# Mutations at a nanobody interface with a MobA-like protein

The target was a MobA-like NTP transferase domain-containing protein from Bacillaceae, possibly represented here by a single domain.

Target sequence: MNDIGAIILAAGMSKRMGQPKQFLNLHGKPLFRHAVETAVHSGLRPVVVVGGEQTELLKEHTRDLPAIVIHNPNFAEGLSSSLKAGVKAIQDKVSATFIFLADQPFIPVMVVKRLRETYDMAKSKNIKIIRPRYASVPGHPVLFDAEIFPELLCIEGNQGAQQVIQQHLAELKYVDFDNPLWGADIDTPEEWQRYK

Starting nanobody, numbered sequentially rather than by an antibody scheme: QVKLQQSGGGLVQPGGSLRLSCAASESISLSSLLGWYRQAPGNQRELVATILLPTFTDYADSVKGRFTISRDNAKNTVYLQMNNLEPGDTAVYYCNLYSGRSYEERDDYWGQGTQVTVSS

Backbone model:
């Protein structure tokens, strides 16, 4: 079985919010939970949530979902260390994985299904990366074929997967969506107030 | 270890109805994703319907409006009600239980399969 998985990066990304932003309440749920629900409802397996300092709280808020929460002990080293922890946890279980960010709660299931369909159709054409654009702005979730995982495991610093994406532009396919809200993140208190 | 016992199925004329059942040998966690898949000869196994409590259901486009998935937690059983059957629905149907809370071991279980044949 060649399942497609999901990694949700939730390892304490807010440095200026006063509390970890992944736990801010949005529409009755912690912020990160919206992305987890989208992954689960899109049929992705397994769904791995990568936590940092607040990993036990992530587990508490996902005990009613078929999702796995892992702790990245190196979360303080940045986004790349959390992405690597997620890839290590999932790499032997899947043929591809989506990467979600916990601060982007507005991605609908139809986007993930459309990206998956595009990957299934483009796989024979040597496409290894599928990325959405929301009103022409590249966003998340990004799908990576398992052939890319060794490169993801070698990233450093705070770049996340961007360096790897730039090295595979010939193997990248964009899928366009018109709604800019779907790719919106919540980084500031003003943004949170707008959407709460 | 969970065992899934399927029942129902058989031969039916186009436009007819069948109800598939899948009983688990143990209590099913409320966090578990339950589903029905089907496989016609020469094809890959495809998703038909899924259910996750309390209210999530999803269906393949080809069966939407005709099939209904449901779950009876007291009986540890998932059902697929199939109405207005078409010859294209002919396949072996499999139920699936996915707990999804451990990546160390495979955390999904499959029923034995049930043949559904829609005569033309």
């Amino acid at each position: 079985m060649n399942d497609i998985g999901a990694i949700i990066l939730a390892a304490g990304m807010s440095k200026r919010m006063g509390q970890p932003k992944q736990f801010l309440n949005l529409h009755g749920k912690p912020l990160f939970r919206h992305a987890v629900e989208t992954a689960v409802h899109s049929g992705l397996r397994p769904v791995v949530v990568v936590g940092g300092e607040q990993t036990e709280l992530l587990k508490e808020h996902t005990r009613d979902l078929p999702a796995i929460v892992i702790h990245n002990p190196n979360f303080a080293e940045g986004l790349s260390s959390s992405l690597k922890a997620g890839v290590k946890a999932i790499q032997d279980k899947v043929s591809a994985t989506f990467i979600f960010l916990a601060d982007q709660p507005f991605i609908p299931v139809m986007v993930v299904k459309r990206l998956r369909e595009t990957y299934d159709m483009a796989k024979s054409k040597n496409i290894k990366i599928i990325r959405p654009r929301y009103a022409s702005v590249p966003g998340h979730p990004v799908l990576f074929d398992a052939e890319i995982f060794p490169e993801l495991l070698c990233i450093e610093g705070n770049q996340g997967a961007q360096q790897v994406i730039q090295q595979h532009l010939a193997e990248l396919k964009y899928v366009d969506f018109d709604n800019p809200l779907w790719g919106a993140d919540i980084d500031t208190p003003e943004e949170w107030q707008r959407y709460k | 270890q969970v065992k899934l016992q399927q029942s129902g199925g058989g031969l039916v004329q186009p436009g007819g109805s069948l109800r598939l059942s899948c009983a688990a040998s143990e209590s099913i966690s409320l966090s578990s994703l339950l589903g029905w898949y089907r496989q016609a000869p020469g094809n890959q196994r495809e998703l038909v319907a899924t259910i996750l409590l309390p209210t999530f259901t999803d269906y393949a486009d080809s069966v939407k409006g005709r099939f209904t998935i449901s779950r009876d937690n007291a009986k540890n059983t998932v059902y697929l009600q199939m109405n207005n059957l078409e010859p294209g629905d002919t396949a072996v149907y499999y139920c699936n239980l996915y707990s999804g809370r451990s990546y160390e071991e495979r955390d999904d279980y499959w029923g034995q399969g049930t043949q559904v044949t829609v005569s033309s």

The target's site spanned helical residues such as His41 and Ala89, loop residues such as Arg45, Pro66 and Lys93, and the strand residue Ile68. All structures and mutational effects were computed by a predictive model rather than measured. Each step mutated the baseline, the best nanobody up to that point.

## Step 1: tyrosine in place of Leu33, isoleucine in place of Tyr98, valine in place of Arg101

With these CDR1 and CDR3 mutations, predicted affinity fell steeply. In the baseline, Leu33 grazed the target's Arg45 and Pro66, Tyr98 packed against both, and Arg101 hydrogen-bonded to the target backbone at Thr62 and Leu65. The variant could not be placed reliably, and no single mutation could be blamed.

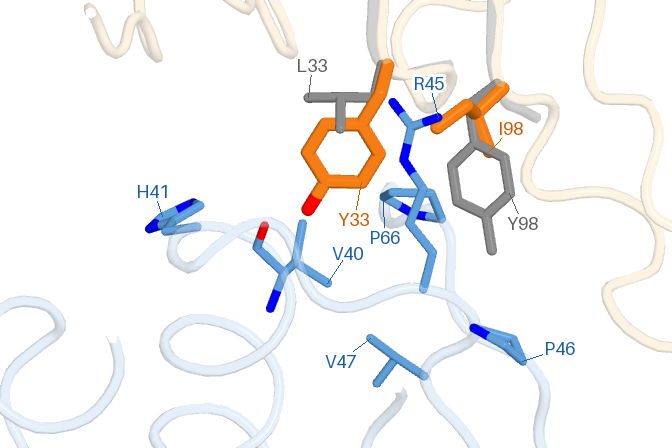
Tyrosine in place of Leu33 and isoleucine in place of Tyr98, overlaid on the earlier pose near target Arg45 and Pro66, with old side chains gray, new ones orange and target residues blue. These views use one predicted model apiece and draw its polar contacts as dashes; only those that persist from model to model count as bonds in the text.

## Step 2: asparagine in place of Ser31, isoleucine in place of Tyr103, glutamine in place of Arg106

This variant was predicted to bind more tightly and became the baseline. In CDR1, Asn31 retained serine's packing on the target's Asp64 and Leu65, and added a hydrogen bond to the Arg63 backbone. In CDR3, Ile103 kept the target's Ile68 and Ala89 as partners but exchanged Ile70 for packing on Lys93, surroundings suited to an aliphatic side chain. Gln106 made no lasting contact, where arginine had brushed the target's Met1. The gain, attributable only to the set, came despite the binder's Arg101 losing its hydrogen bonds.

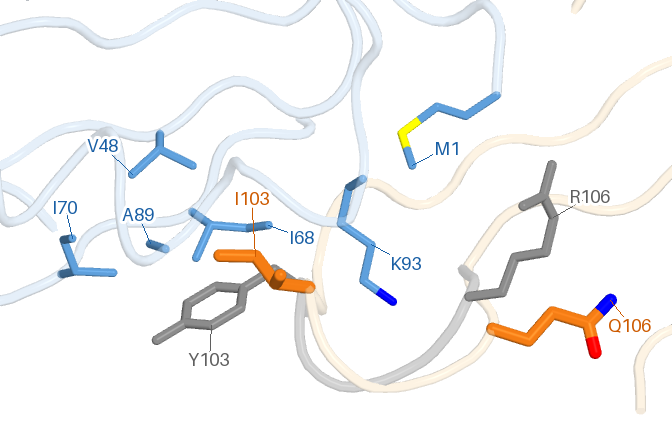
Isoleucine in place of Tyr103 and glutamine in place of Arg106, with target Met1, Ile68, Ile70, Ala89 and Lys93.

## Step 3: tyrosine in place of Arg101

This CDR3 mutation gave what was expected to be a much weaker binder. Both side chains only skimmed the target's Ile68, so the contacts did not explain the loss.

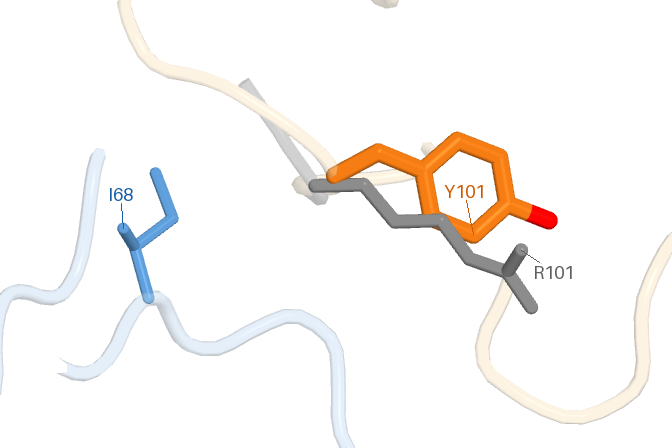
Tyrosine in place of Arg101, beside target Ile68.

## Step 4: arginine in place of Leu33, aspartate in place of Tyr98, glutamate in place of Asp108

Predicted affinity fell sharply, and no dependable pose emerged. All three binder positions had faced the target's Arg45, with Tyr98 packing against it and Asp108, also in CDR3, forming a salt bridge. Replacing leucine and an aromatic ring with charged groups may have disrupted this patch, although the effects could not be separated.

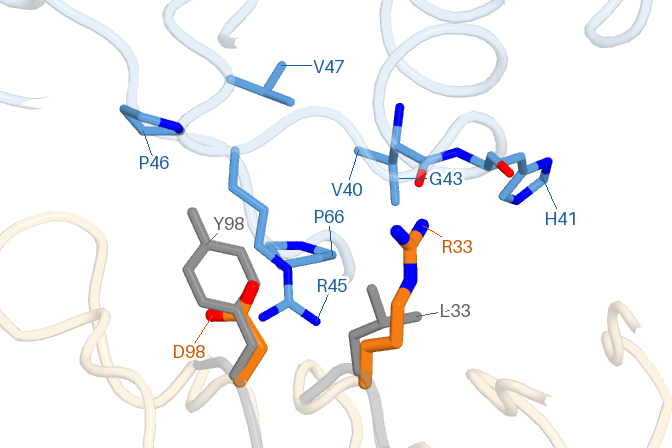
Aspartate in place of Tyr98 and arginine in place of Leu33, overlaid on the earlier pose near target Arg45 and Pro66.

## Step 5: serine in place of Phe56

Predicted affinity rose, and this CDR2 mutation was carried forward. Phenylalanine had packed on the target's His41, whereas serine hydrogen-bonded to both His41 and Glu37. The binder's Thr50 also gained a hydrogen bond to His41, and its Leu33 and Leu52 packed on the target's Val40, although Asn31 and Ile103 lost their backbone hydrogen bonds. Removing the ring plausibly let the binder settle closer to this helix.

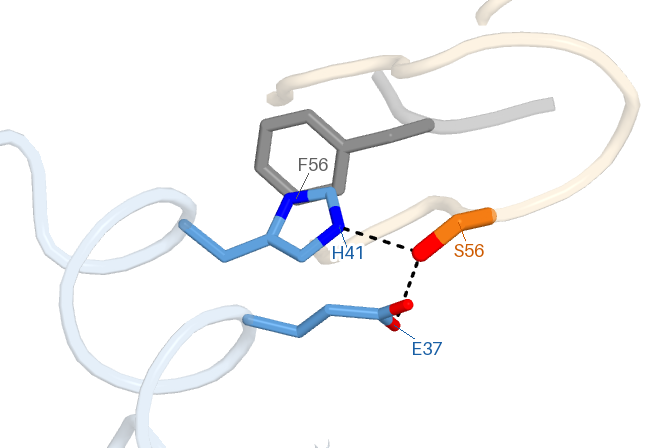
Serine in place of Phe56, with target Glu37 and His41.

## Step 6: isoleucine in place of Asn31, valine in place of Ser102, serine in place of Asp108

The resulting nanobody was predicted to bind far more weakly. Ile31 lost asparagine's packing on the target's Asp64 and Leu65, while position 102, in CDR3, remained marginal. Ser108 reduced the salt bridge with the target's Arg45 to a hydrogen bond, and the binder's Glu104 lost its salt bridge to the target's Lys93. Weaker charge pairing probably contributed.

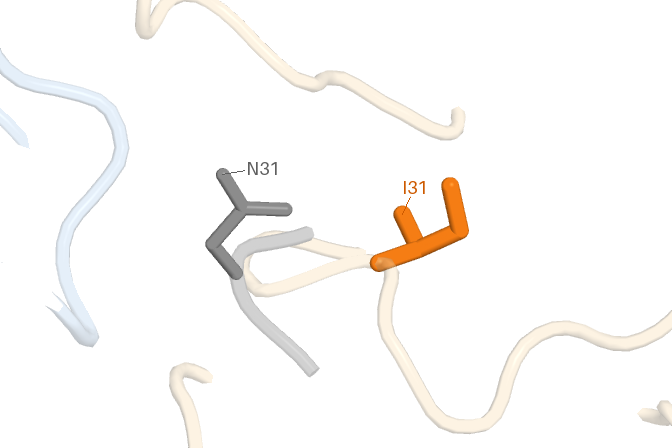
Isoleucine in place of Asn31, with the old binder overlaid on the new pose and no target residue near enough to draw.

## Step 7: asparagine in place of Asp58, alanine in place of Gly100, threonine in place of Ser102

Together these mutations gave an expected stronger binder, which became the baseline. In CDR2, Asn58 still packed on the target's His41 and Val109 but gave up the salt bridge to Lys113. In CDR3, alanine's methyl group packed on the target's Ile68, which glycine had only grazed, and Gln106 reached the target's Pro46. Thr102 stayed peripheral. The added packing may have outweighed the lost ion pair, but no mutation was tested alone.

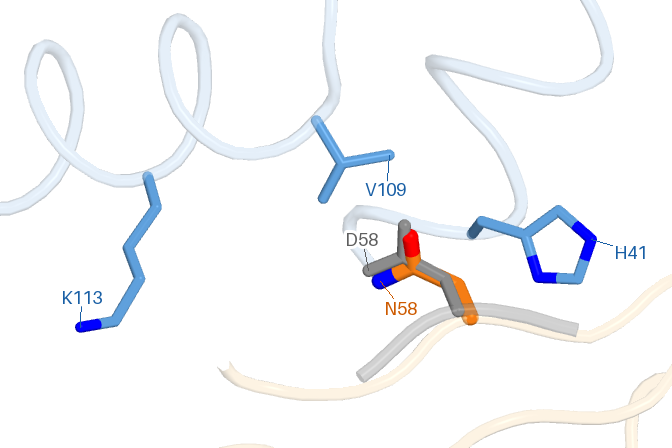
Asparagine in place of Asp58, with target His41, Val109 and Lys113.

## Step 8: tryptophan in place of Leu52

A large fall in predicted affinity followed this CDR2 mutation. Leucine had nestled among the target's Val40, His41, Leu65 and Pro66. Tryptophan lost Val40 and Pro66 and leaned on the target's Glu37, whose hydrogen bond with the binder's Ser56 disappeared. The indole was probably too large for the space.

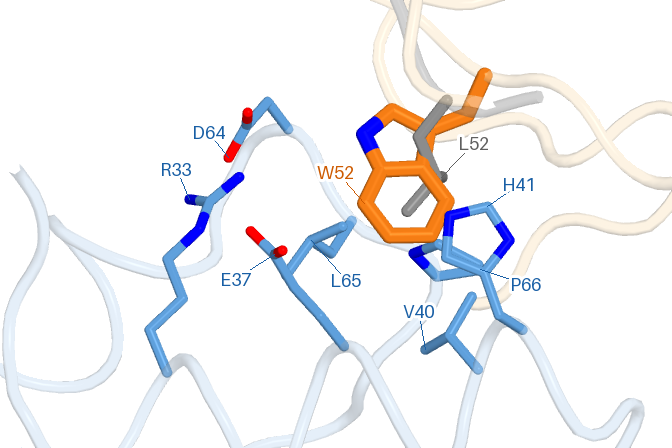
Tryptophan in place of Leu52, with target Glu37, Val40, His41, Leu65 and Pro66.

## Step 9: glutamine in place of Tyr98

This variant was predicted to bind more weakly. Glutamine only brushed the target's Arg45 and Pro66, against which tyrosine had packed, and the binder's Tyr37 and Asn96 lost their hydrogen bonds to Arg45. New packing elsewhere in CDR3 did not compensate. The ring may have held the arginine in position for its other partners.

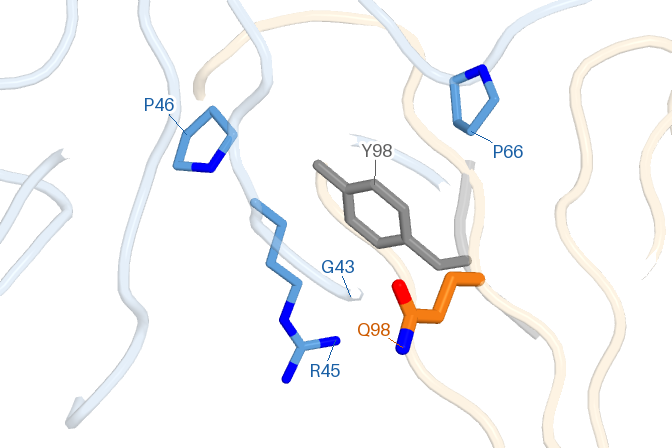
Glutamine in place of Tyr98, with target Gly43, Arg45, Pro46 and Pro66.

## Step 10: glutamate in place of Asn31, threonine in place of Ile51, serine in place of Thr102

Predicted affinity was essentially unchanged, and the baseline stood. Glu31 preserved the packing on the target's Asp64 and Leu65. Positions 51, in CDR2, and 102 made only glancing contacts, with the target's His41 and Ile68 respectively, both before and after.

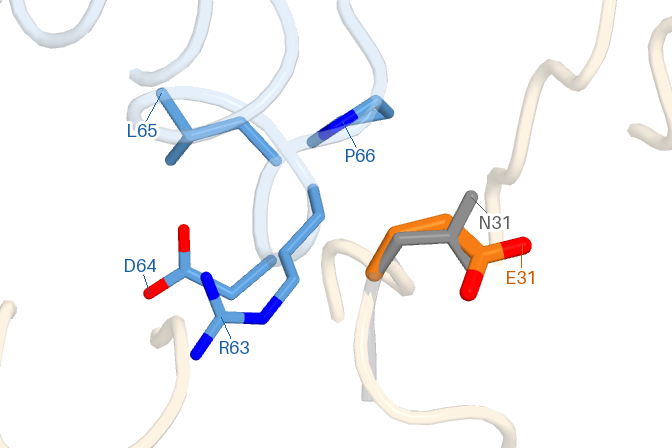
Glutamate in place of Asn31, with target Arg63, Asp64, Leu65 and Pro66.

## Step 11: asparagine in place of Arg101

The variant was expected to bind about as well as the baseline, which was retained. Asparagine, like arginine, merely skimmed the target's Ile68. Positive charge thus appeared dispensable here, and the earlier penalty for tyrosine perhaps reflected its bulky ring.

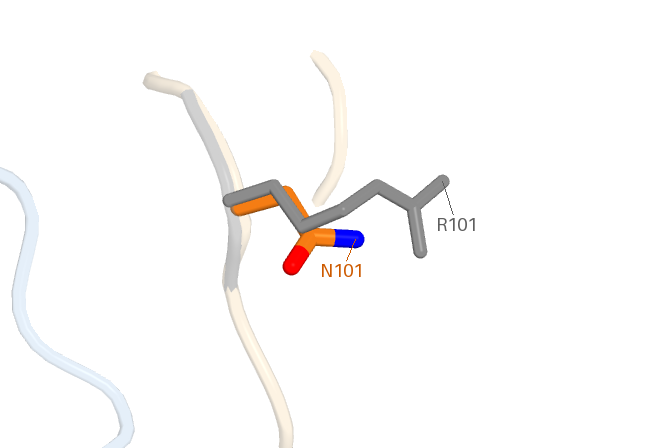
Asparagine in place of Arg101, with no target residue near enough to draw.

## Step 12: tyrosine in place of Leu30, valine in place of Thr50, tyrosine in place of Asp108

This combination was expected to be a far weaker binder. Position 30, in CDR1, still only grazed the target's Asp64. Val50 in CDR2 replaced a hydrogen bond to the target's His41 with packing, and Tyr108 did likewise for the salt bridge to Arg45. The binder's Leu52 and Ser56 also lost the target's Pro66 and Glu37, respectively. Nonpolar contact seemed a poor substitute for these polar interactions.

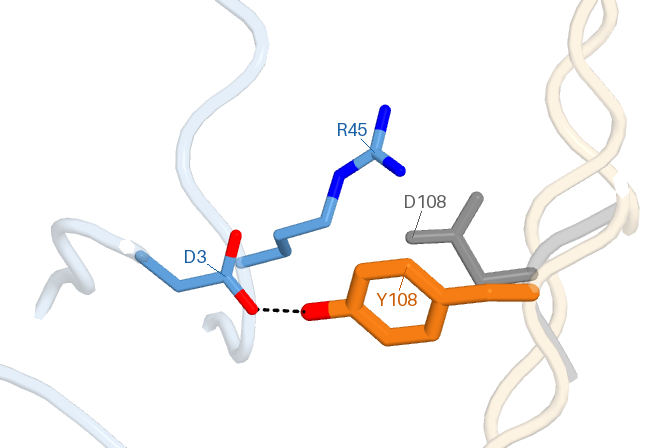
Tyrosine in place of Asp108, with target Asp3 and Arg45.

## Step 13: serine in place of Leu53, leucine in place of Ser56, serine in place of Thr102

Predicted affinity held roughly steady, leaving the baseline in place. In CDR2, Ser53 lost a faint contact with the target's Asp64, and Leu56 gave up the hydrogen bonds to Glu37 and His41. The binder's Leu52 slipped off the target's Pro66, while position 102 remained peripheral. This tolerance suggested that serine's earlier benefit owed more to removing phenylalanine than to its own hydrogen bonds.

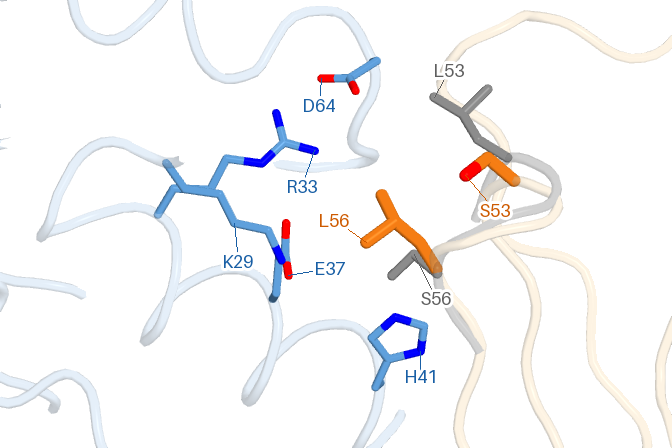
Leucine in place of Ser56 and serine in place of Leu53, with target Lys29, Arg33, Glu37, His41 and Asp64.

## Step 14: tryptophan in place of Leu33, tyrosine in place of Asn58, glutamate in place of Ala100

These mutations lowered predicted affinity greatly and left no credible pose. The original side chains had packed on the target's Val40, on His41 and Val109, and on Ile68, respectively. All three replacements were larger, and one brought charge to a hydrophobic contact, so crowding or charge burial were plausible causes.

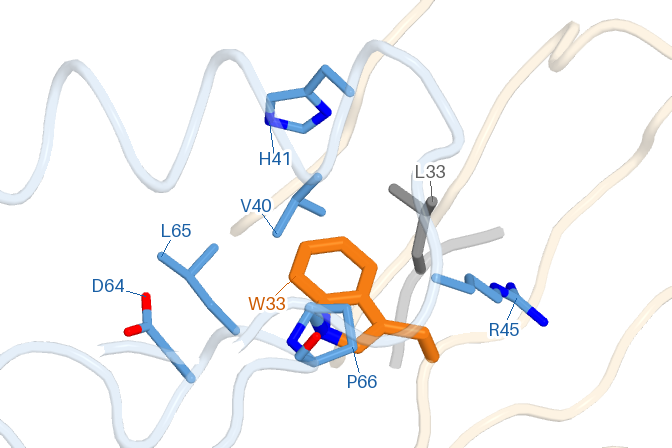
Tryptophan in place of Leu33, with target Val40, His41, Arg45 and Pro66.

## Step 15: glycine in place of Asp108

The nanobody was predicted to bind more weakly. Glycine could not form the salt bridge with the target's Arg45. The binder's Tyr37 also lost its hydrogen bond to that arginine, while Ala100 and Glu104 lost the target's Ile68 and Lys93. This isolated mutation suggested that the aspartate helped anchor CDR3.

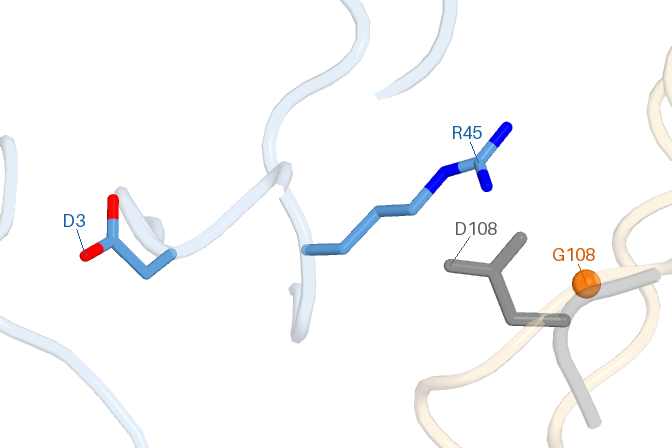
Glycine in place of Asp108, with target Asp3 and Arg45.

## The best design and the target's preferences

The best design was the baseline from step 7, carrying Asn31, Ser56, Asn58, Ala100, Thr102, Ile103 and Gln106. It had a confidently modelled interface and was predicted to bind far more tightly than the starting nanobody.

Final sequence: QVKLQQSGGGLVQPGGSLRLSCAASESISLNSLLGWYRQAPGNQRELVATILLPTSTNYADSVKGRFTISRDNAKNTVYLQMNNLEPGDTAVYYCNLYSARTIEEQDDYWGQGTQVTVSS

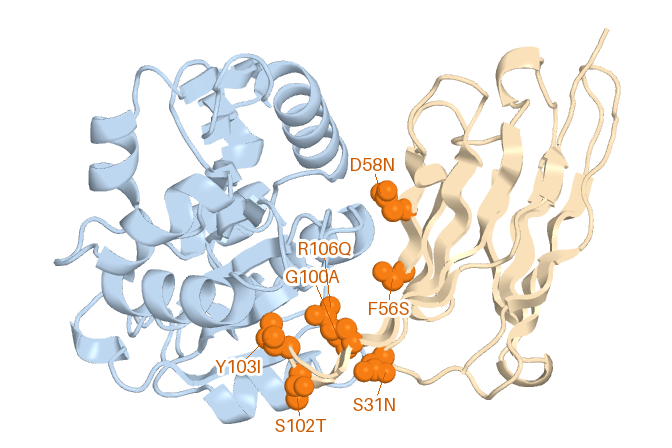
The final complex, with the target pale blue, the binder pale orange and side chains differing from the start as orange spheres.

The predictions favored surrounding the target's Arg45 with an aromatic ring at binder position 98, aspartate at 108, and hydrogen bonds from framework Tyr37 and CDR3 Asn96. Around the target's Val40 and His41, they favored leucine at binder positions 33 and 52, threonine at 50 and a non-aromatic residue at 56. The binder's Ala100 and Ile103 supplied compact hydrophobic contacts with the target's Ile68, beside a salt bridge from Glu104 to the target's Lys93. Polar residues suited position 31, though these last preferences came from combined mutations.

The predictions disfavored tryptophan at 52, tyrosine at 101, and loss of the ring at 98 or the charge at 108. Bulky or charged replacements for Leu33 also appeared best avoided, although they were tried only alongside other mutations.